# Binding a tryptophan loop on a CHAP domain protein

A tryptophan, flanked in its loop by valine and proline, marks the site considered here. The target is a CHAP domain-containing protein from Actinomycetes, and the binder is an 83-residue minibinder.

Target sequence: MALVGTAAAAVSVFPAVTTATPVADAAPALVQQAPAALPAAADPADGTAEGAVEWFKSKQGDTSYEGLCEKAVENAWGTTGVWPSAIAHWQGAVDAGKAHEGDTNPPKGAFVYWNISQYGHVGIADGNGGFYSSGIDGAIGHQDSLSYFGDYLGWSDPQVPAGL

Starting binder: QRRRRRPATPEQRRVLEEFLALARELQARGELDTLTLETVRDIFEGSGVFSAIRAELLAMLWIQRDDPDEFEESFLRWIAYLN

In silico complex, binder last:
């Protein structure tokens, strides 16, 4: 994107689409943020909470995770195949003492869970009261409130998912 | 609280190997999508080696992998836990 060295060009607007880009997109080098959306920000799926959120931002609109919410949150943390379902993941977190039942203040990157199907639903907290998950209008999406889905269970510690 | 971890039995490994051979053949033909949740559950339950509950879990693990090698790793980890 450009691009855009020239005032001209017009990369009139950044790709991230919204000016609400986190402040972390800072000065230097100006870095050559361009190529990739640089930044000081974490790389998607790099094993950090920031990377998990960046993974989800990069996937917004992707329909291939429908019915695969656990796959999505594991991929966001850079892994796969740890848990068979959201409910199994929640129960594993409860058993390990890593679950915060009913708490509505998850930190960024935490797994957030709802008991809305026999397999459950899980997403990743955005750090500001909302979350990302599959199943938002048929695709990966974002919502501002955990109450978008019913039967909220709670959250579990933000980390690369650990199995049994 | 901590479960023992017991490796997959020879019979469980044989069923896994047969499944992976099928999956790799389907993958080569671009037909992995025919291994639906129901089909995979029926394969593992029908083997006579896994309970209905274990077959369902394995099928759920399968549909979250679209790579037979990743499934093999998940299978072996979860079966060792469940044994």
């Amino acid at each position: 994107m450009a691009l855009v060295g020239t005032a001209a060009a017009a990369v009139s607007v950044f790709p991230a689409v919204t000016t609400a880009t986190p402040v972390a997109d800072a000065a230097p080098a100006l870095v050559q943020q361009a190529p990739a959306a640089l930044p000081a920000a974490a790389d998607p799926a790099d094993g950090t909470a920031e990377g998990a959120v960046e993974w989800f931002k990069s996937k917004q609109g992707d329909t291939s995770y429908e019915g695969l919410c656990e796959k999505a949150v594991e991929n966001a943390w850079g892994t796969t195949g740890v848990w068979p379902s959201a409910i199994a993941h929640w129960q594993g977190a409860v058993d390990a003492g890593k679950a915060h039942e009913g708490d509505t203040n998850p930190p960024k990157g935490a797994f957030v869970y709802w008991n809305i199907s026999q397999y459950g639903h899980v997403g990743i907290a955005d750090g500001n009261g909302g979350f990302y998950s599959s199943g938002i209008d048929g695709a990966i999406g974002h919502q501002d409130s955990l109450s978008y889905f019913g039967d909220y269970l709670g959250w579990s510690d933000p980390q690369v998912p650990a199995g049994l | 609280q901590r479960r023992r971890r017991r490796p997959a039995t020879p019979e469980q490994r044989r069923v896994l190997e047969e499944f992976l051979a099928l999956a790799r053949e389907l993958q080569a033909r671009g037909e992995l999508d025919t291994l639906t949740l129901e089909t995979v559950r029926d394969i593992f339950e029908g083997s006579g080696v896994f309970s209905a509950i274990r077959a369902e879990l394995l099928a759920m693990l399968w549909i979250q992998r679209d790579d037979p090698d990743e499934f093999e790793e998940s299978f072996l980890r979860w079966i060792a836990y469940l044994n």

All structures and effects on binding here are computed, and none has been tested by experiment. Each design is built on and compared with the parent sequence, meaning the best one so far.

## Binder helix 3 and the target loop

Adding I53->K and R65->G, both in helix 3, to the starting binder should make binding much tighter. The starting binder has no reliable placement on the target. Now its G65 grazes target K71, T80 and G81, while K53 makes no lasting contact. Removing a long arginine may let the helix approach the loop, although neither substitution is tested alone. Both are carried forward.

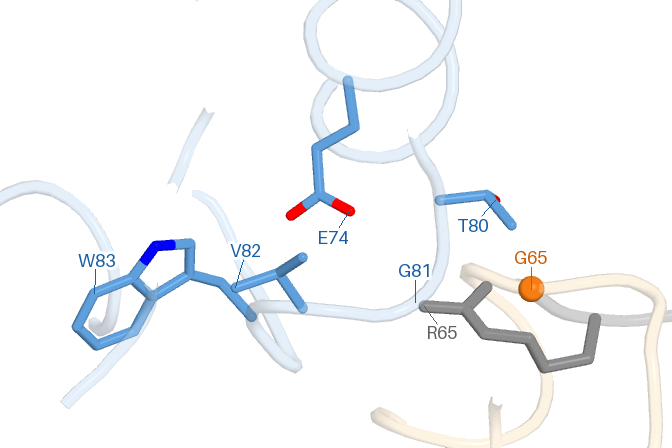
Binder R65->G near target T80, G81 and W83, with the old side chain gray, the new residue orange and target residues blue. Each close-up shows one of several predicted models, with close polar atoms joined by dashes; the text counts only contacts that most of the models share.

The next change is Q64->Y with G65->H, and the predicted hold on the target is much looser. In the parent sequence, binder Q64 rests against target E70 and P84 and hydrogen bonds to the backbone of K71 and P84, while its own backbone bonds to T80 and G81. The new design finds no dependable pose, perhaps because rings cannot fit where the main chains come so close.

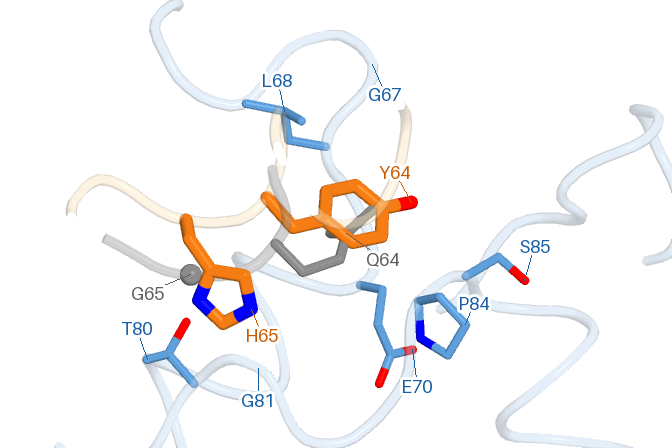
Binder Q64->Y and G65->H beside target E70, T80, G81 and P84.

For Q1->K with G65->R, computed binding shows a large loss against the parent sequence. Light contacts from binder Q1 to target D95 and from G65 to the target disappear. Binder L61 also leaves target W83, and R77 trades target L164 for a hydrogen bond to the G81 backbone. Since K53 is still present, this hints that glycine matters, though the terminal substitution clouds the comparison.

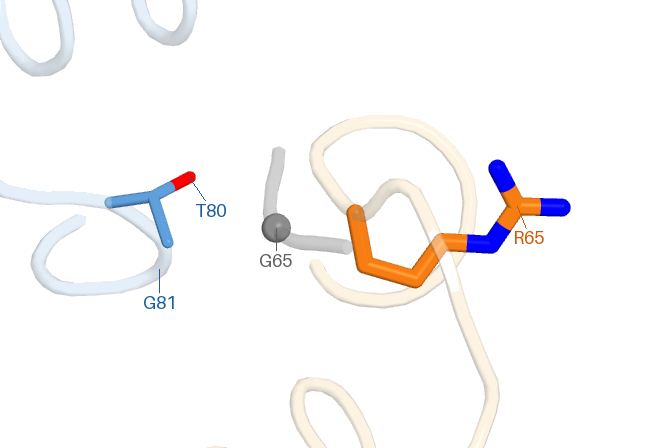
Binder G65->R beside target T80 and G81.

## Helices 3 and 4 around target G81 to P84

The binder with Q64->R and S74->F should bind far less avidly than the parent sequence. No reliable pose remains. Binder S74, in helix 4, normally hydrogen bonds to the backbone of target G81, which a phenylalanine side chain cannot do. Arginine also replaces the amide at 64, so both helices may lose their polar attachment to the loop.

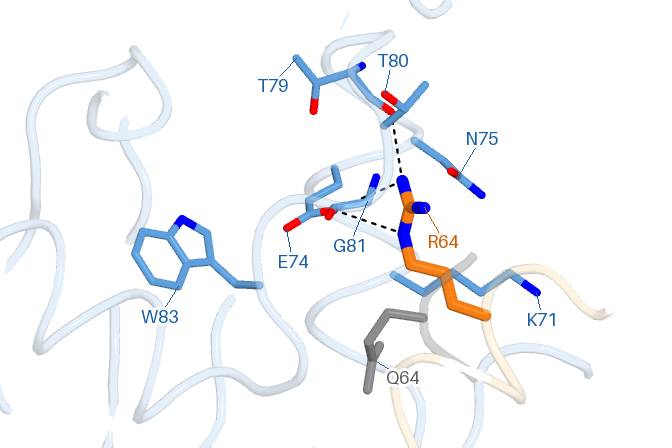
Binder Q64->R among target K71, E74, T80 and W83.

Modeling suggests that, with L61->M and G65->N, the binder loses much of its affinity. M61 keeps the leucine's contacts with target W83 and P84 and adds G81, while N65 still brushes T80 and G81. Elsewhere, binder E70 leaves target T80 and binder R77 leaves L164. A side chain at 65 may shift the binder, consistent with the histidine and arginine designs.

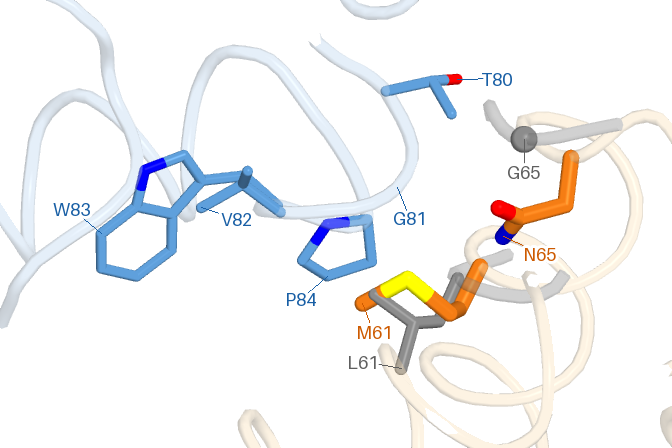
Binder L61->M and G65->N along target T80 to P84.

Introducing L61->V and I63->R should make binding weaker. The shorter valine keeps target P84 but no longer reaches W83. Arginine lies against target L68 as isoleucine does, but brings a charge to a hydrophobic neighbor. The hydrogen bond from binder E56 to target Y119 also goes, as does the contact of binder L57 with P84.

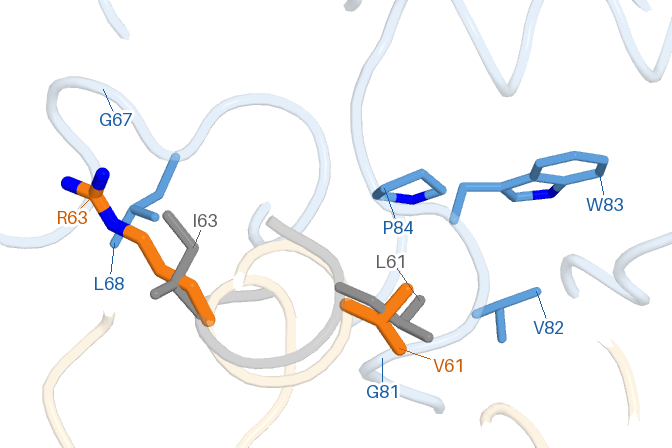
Binder L61->V and I63->R with target L68, W83 and P84.

With the change to R77->V and W78->T in helix 4, the modeled grip is far looser. In the parent sequence, R77 touches target L164, while W78 lies against W83, P84 and L164 and hydrogen bonds to the V82 backbone. The new design cannot be placed with confidence. Small, beta-branched residues probably cannot replace that broad surface, and they suit a helix poorly.

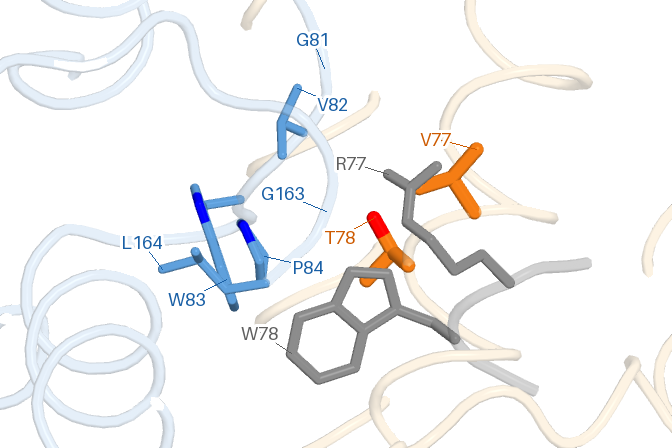
Binder R77->V and W78->T near target V82, W83, P84 and L164.

## The rim and beyond

For L57->Q with A80->S, predicted binding shows a gain over the parent sequence. Q57 touches target P84 as leucine does, and position 80 has no stable contact either way. Binder L61 now reaches target G81. The side chain of binder Q64 moves a hydrogen bond from the backbone of target K71 to that of W83, and its own backbone bonds to K71 instead of T80 and G81. The benefit may come from this reseating of helix 3. Both substitutions are kept.

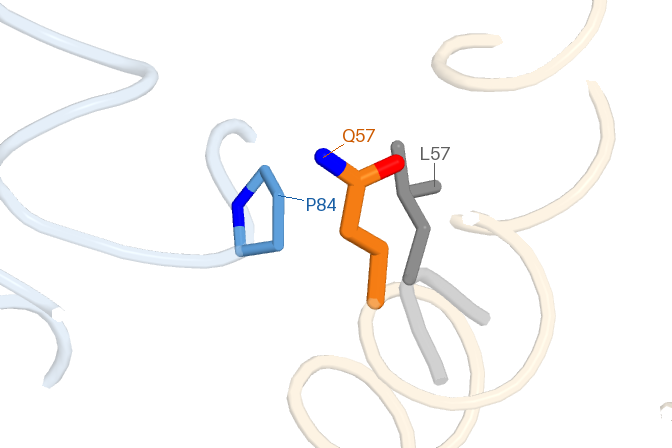
Binder L57->Q beside target P84.

The binder with E70->D and L82->V, both in its helix 4, should bind more avidly than the parent sequence. Binder E70 only grazes target T80, and the shorter aspartate has no steady partner. Neither does binder position 82, before or after. The contacts do not explain the gain. Both substitutions join the parent sequence.

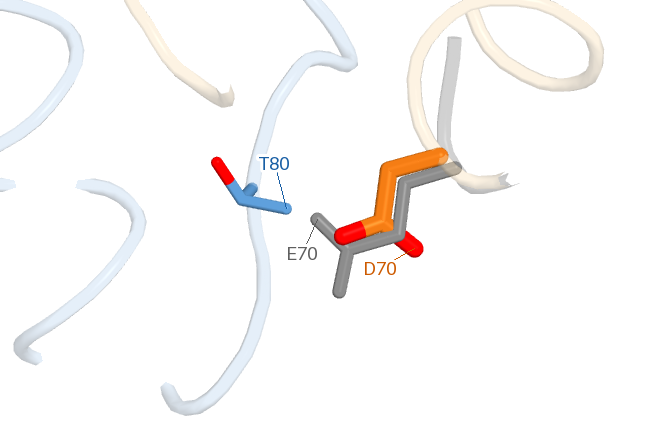
Binder E70->D near target T80.

Modeling suggests that, with V15->A and D70->E, the binder retains about the same affinity. Position 15, in helix 1, stays off the target. Binder E70 again brushes target T80, and Q64 loses a hydrogen bond to the G81 backbone. Aspartate at 70 therefore looks dispensable, unless the two substitutions offset each other. The parent sequence stays, with V15 and D70.

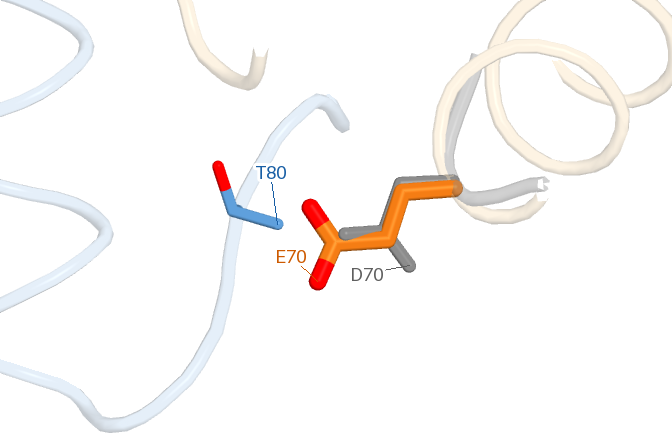
Binder D70->E near target T80.

## Polar side chains facing the target loops

Adding Q64->E and S74->K should make binding much weaker. In the current parent sequence, the Q64 side chain hydrogen bonds to the backbone of target G81, W83 and P84, and S74 bonds to that of G81. The new design has no trustworthy pose. Glutamate matches glutamine in size but, when charged, cannot donate hydrogen bonds, and lysine may be too long for the serine's place.

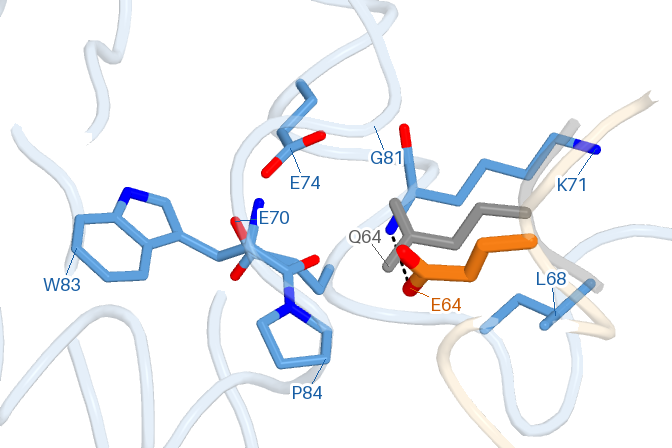
Binder Q64->E among target K71, G81, W83 and P84.

The change is now E56->L with Q64->W, and the expected hold is far looser. Leucine gives up the glutamate's hydrogen bond and packing with target Y119. Tryptophan lies against target L68, K71 and G81 but makes none of the glutamine's hydrogen bonds. Added hydrophobic surface apparently cannot compensate for these polar contacts.

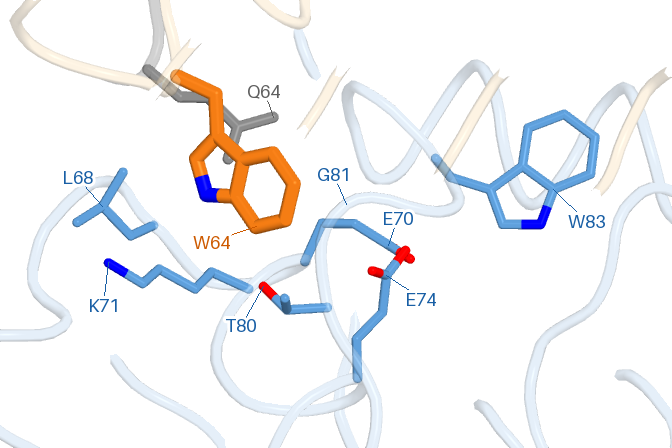
Binder Q64->W near target L68, K71 and G81, with the old binder overlaid on the new pose.

For Q57->V with S74->H, modeled binding falls far below that of the parent sequence. Q57 normally rests on target P84 and S74 sits against G81, but this design has no convincing placement. Histidine, like phenylalanine and lysine, is much larger than serine, so crowding at G81 is plausible, though each comes with a second substitution.

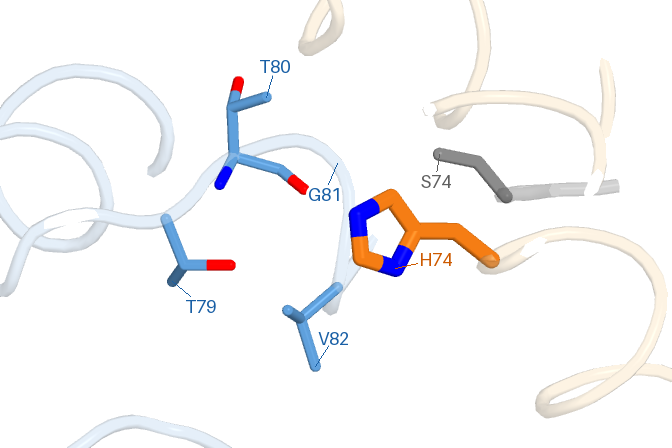
Binder S74->H beside target T80, G81 and V82.

## The flanks at target Y119 and L68

The binder with M60->Y and R77->F should bind less avidly than the parent sequence. Y60 keeps the methionine's partners, target P84 and Y119, while F77 keeps target V82 and adds W83. Binder Q64 gains packing with G81, W78 reaches A88, and Y81 hydrogen bonds to D95. These contacts leave the loss unexplained, and show that a fuller interface need not be a better one.

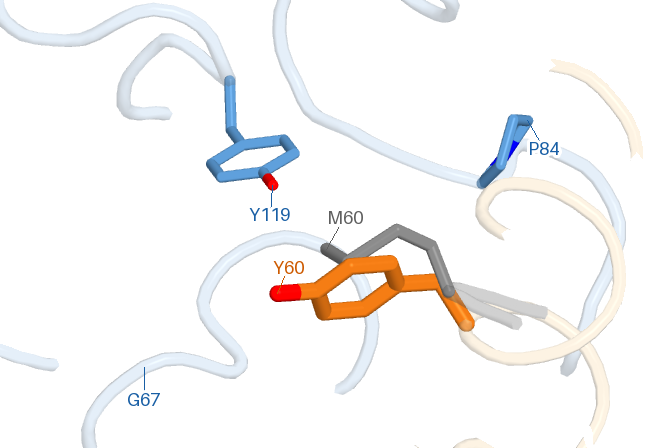
Binder M60->Y with target G67, P84 and Y119.

Modeling suggests that, with I63->W and Q64->F, the binder loses a great deal of affinity. W63 still meets target L68. F64 lies against target E70, K71 and P84, and its backbone bonds to T80, but its ring cannot reproduce the amide's hydrogen bonds. That fits the other replacements at 64, although bulk at 63 may contribute.

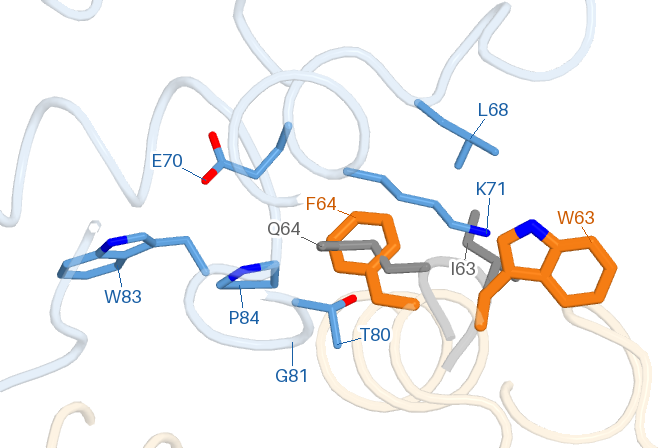
Binder I63->W and Q64->F among target L68, E70, K71 and P84.

Introducing Q57->R and I63->K should make binding far weaker. The parent residues touch target P84 and L68 respectively, whereas the new design has no reliable pose. Long, charged side chains probably suit these nonpolar partners poorly, in line with the earlier design carrying arginine at 63.

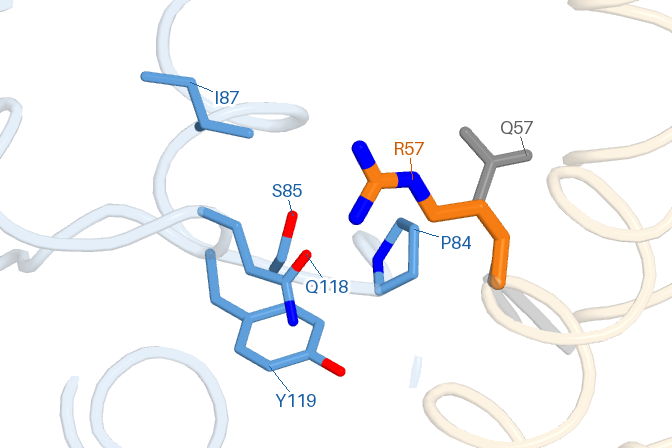
Binder Q57->R near target P84, S85 and Y119.

## The whole interface

The best design carries I53->K, L57->Q, R65->G, E70->D, A80->S and L82->V. It is predicted to bind far better than the starting binder, through a confidently modeled interface.

Final binder: QRRRRRPATPEQRRVLEEFLALARELQARGELDTLTLETVRDIFEGSGVFSAKRAEQLAMLWIQGDDPDDFEESFLRWISYVN

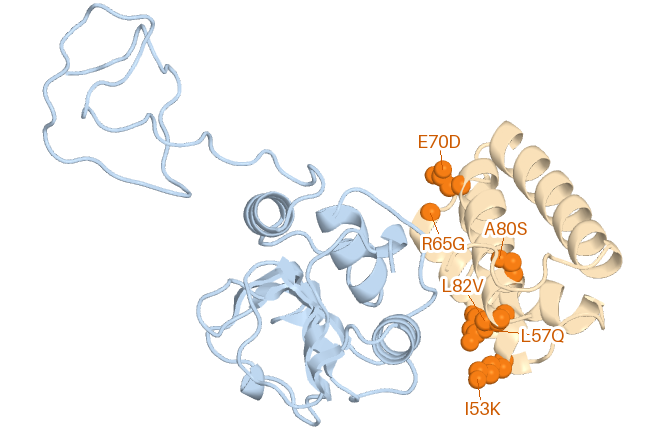
The final complex, with the target pale blue, the binder pale orange and side chains that differ from the start as orange spheres.

The predictions favor a binder that hydrogen bonds to the backbone of the target loop from G81 to P84. That means glutamine at binder position 64, a small hydroxyl side chain at 74 and glycine at 65, where room appears scarce.

Around this polar center, they favor hydrophobic packing: binder L61 and W78 on target W83 and P84, binder Y81 on W83, M60 on P84 and Y119, and I63 on L68. At the edges, binder E56 hydrogen bonds to target Y119, neutral Q57 rests on P84, and R77 lies against target V82.

They disfavor aromatic or charged residues at binder 64, larger residues at 65 or 74, positive charge at 63, and small branched residues at 61, 77 and 78. Because every design changes two positions together, each of these preferences is an inference.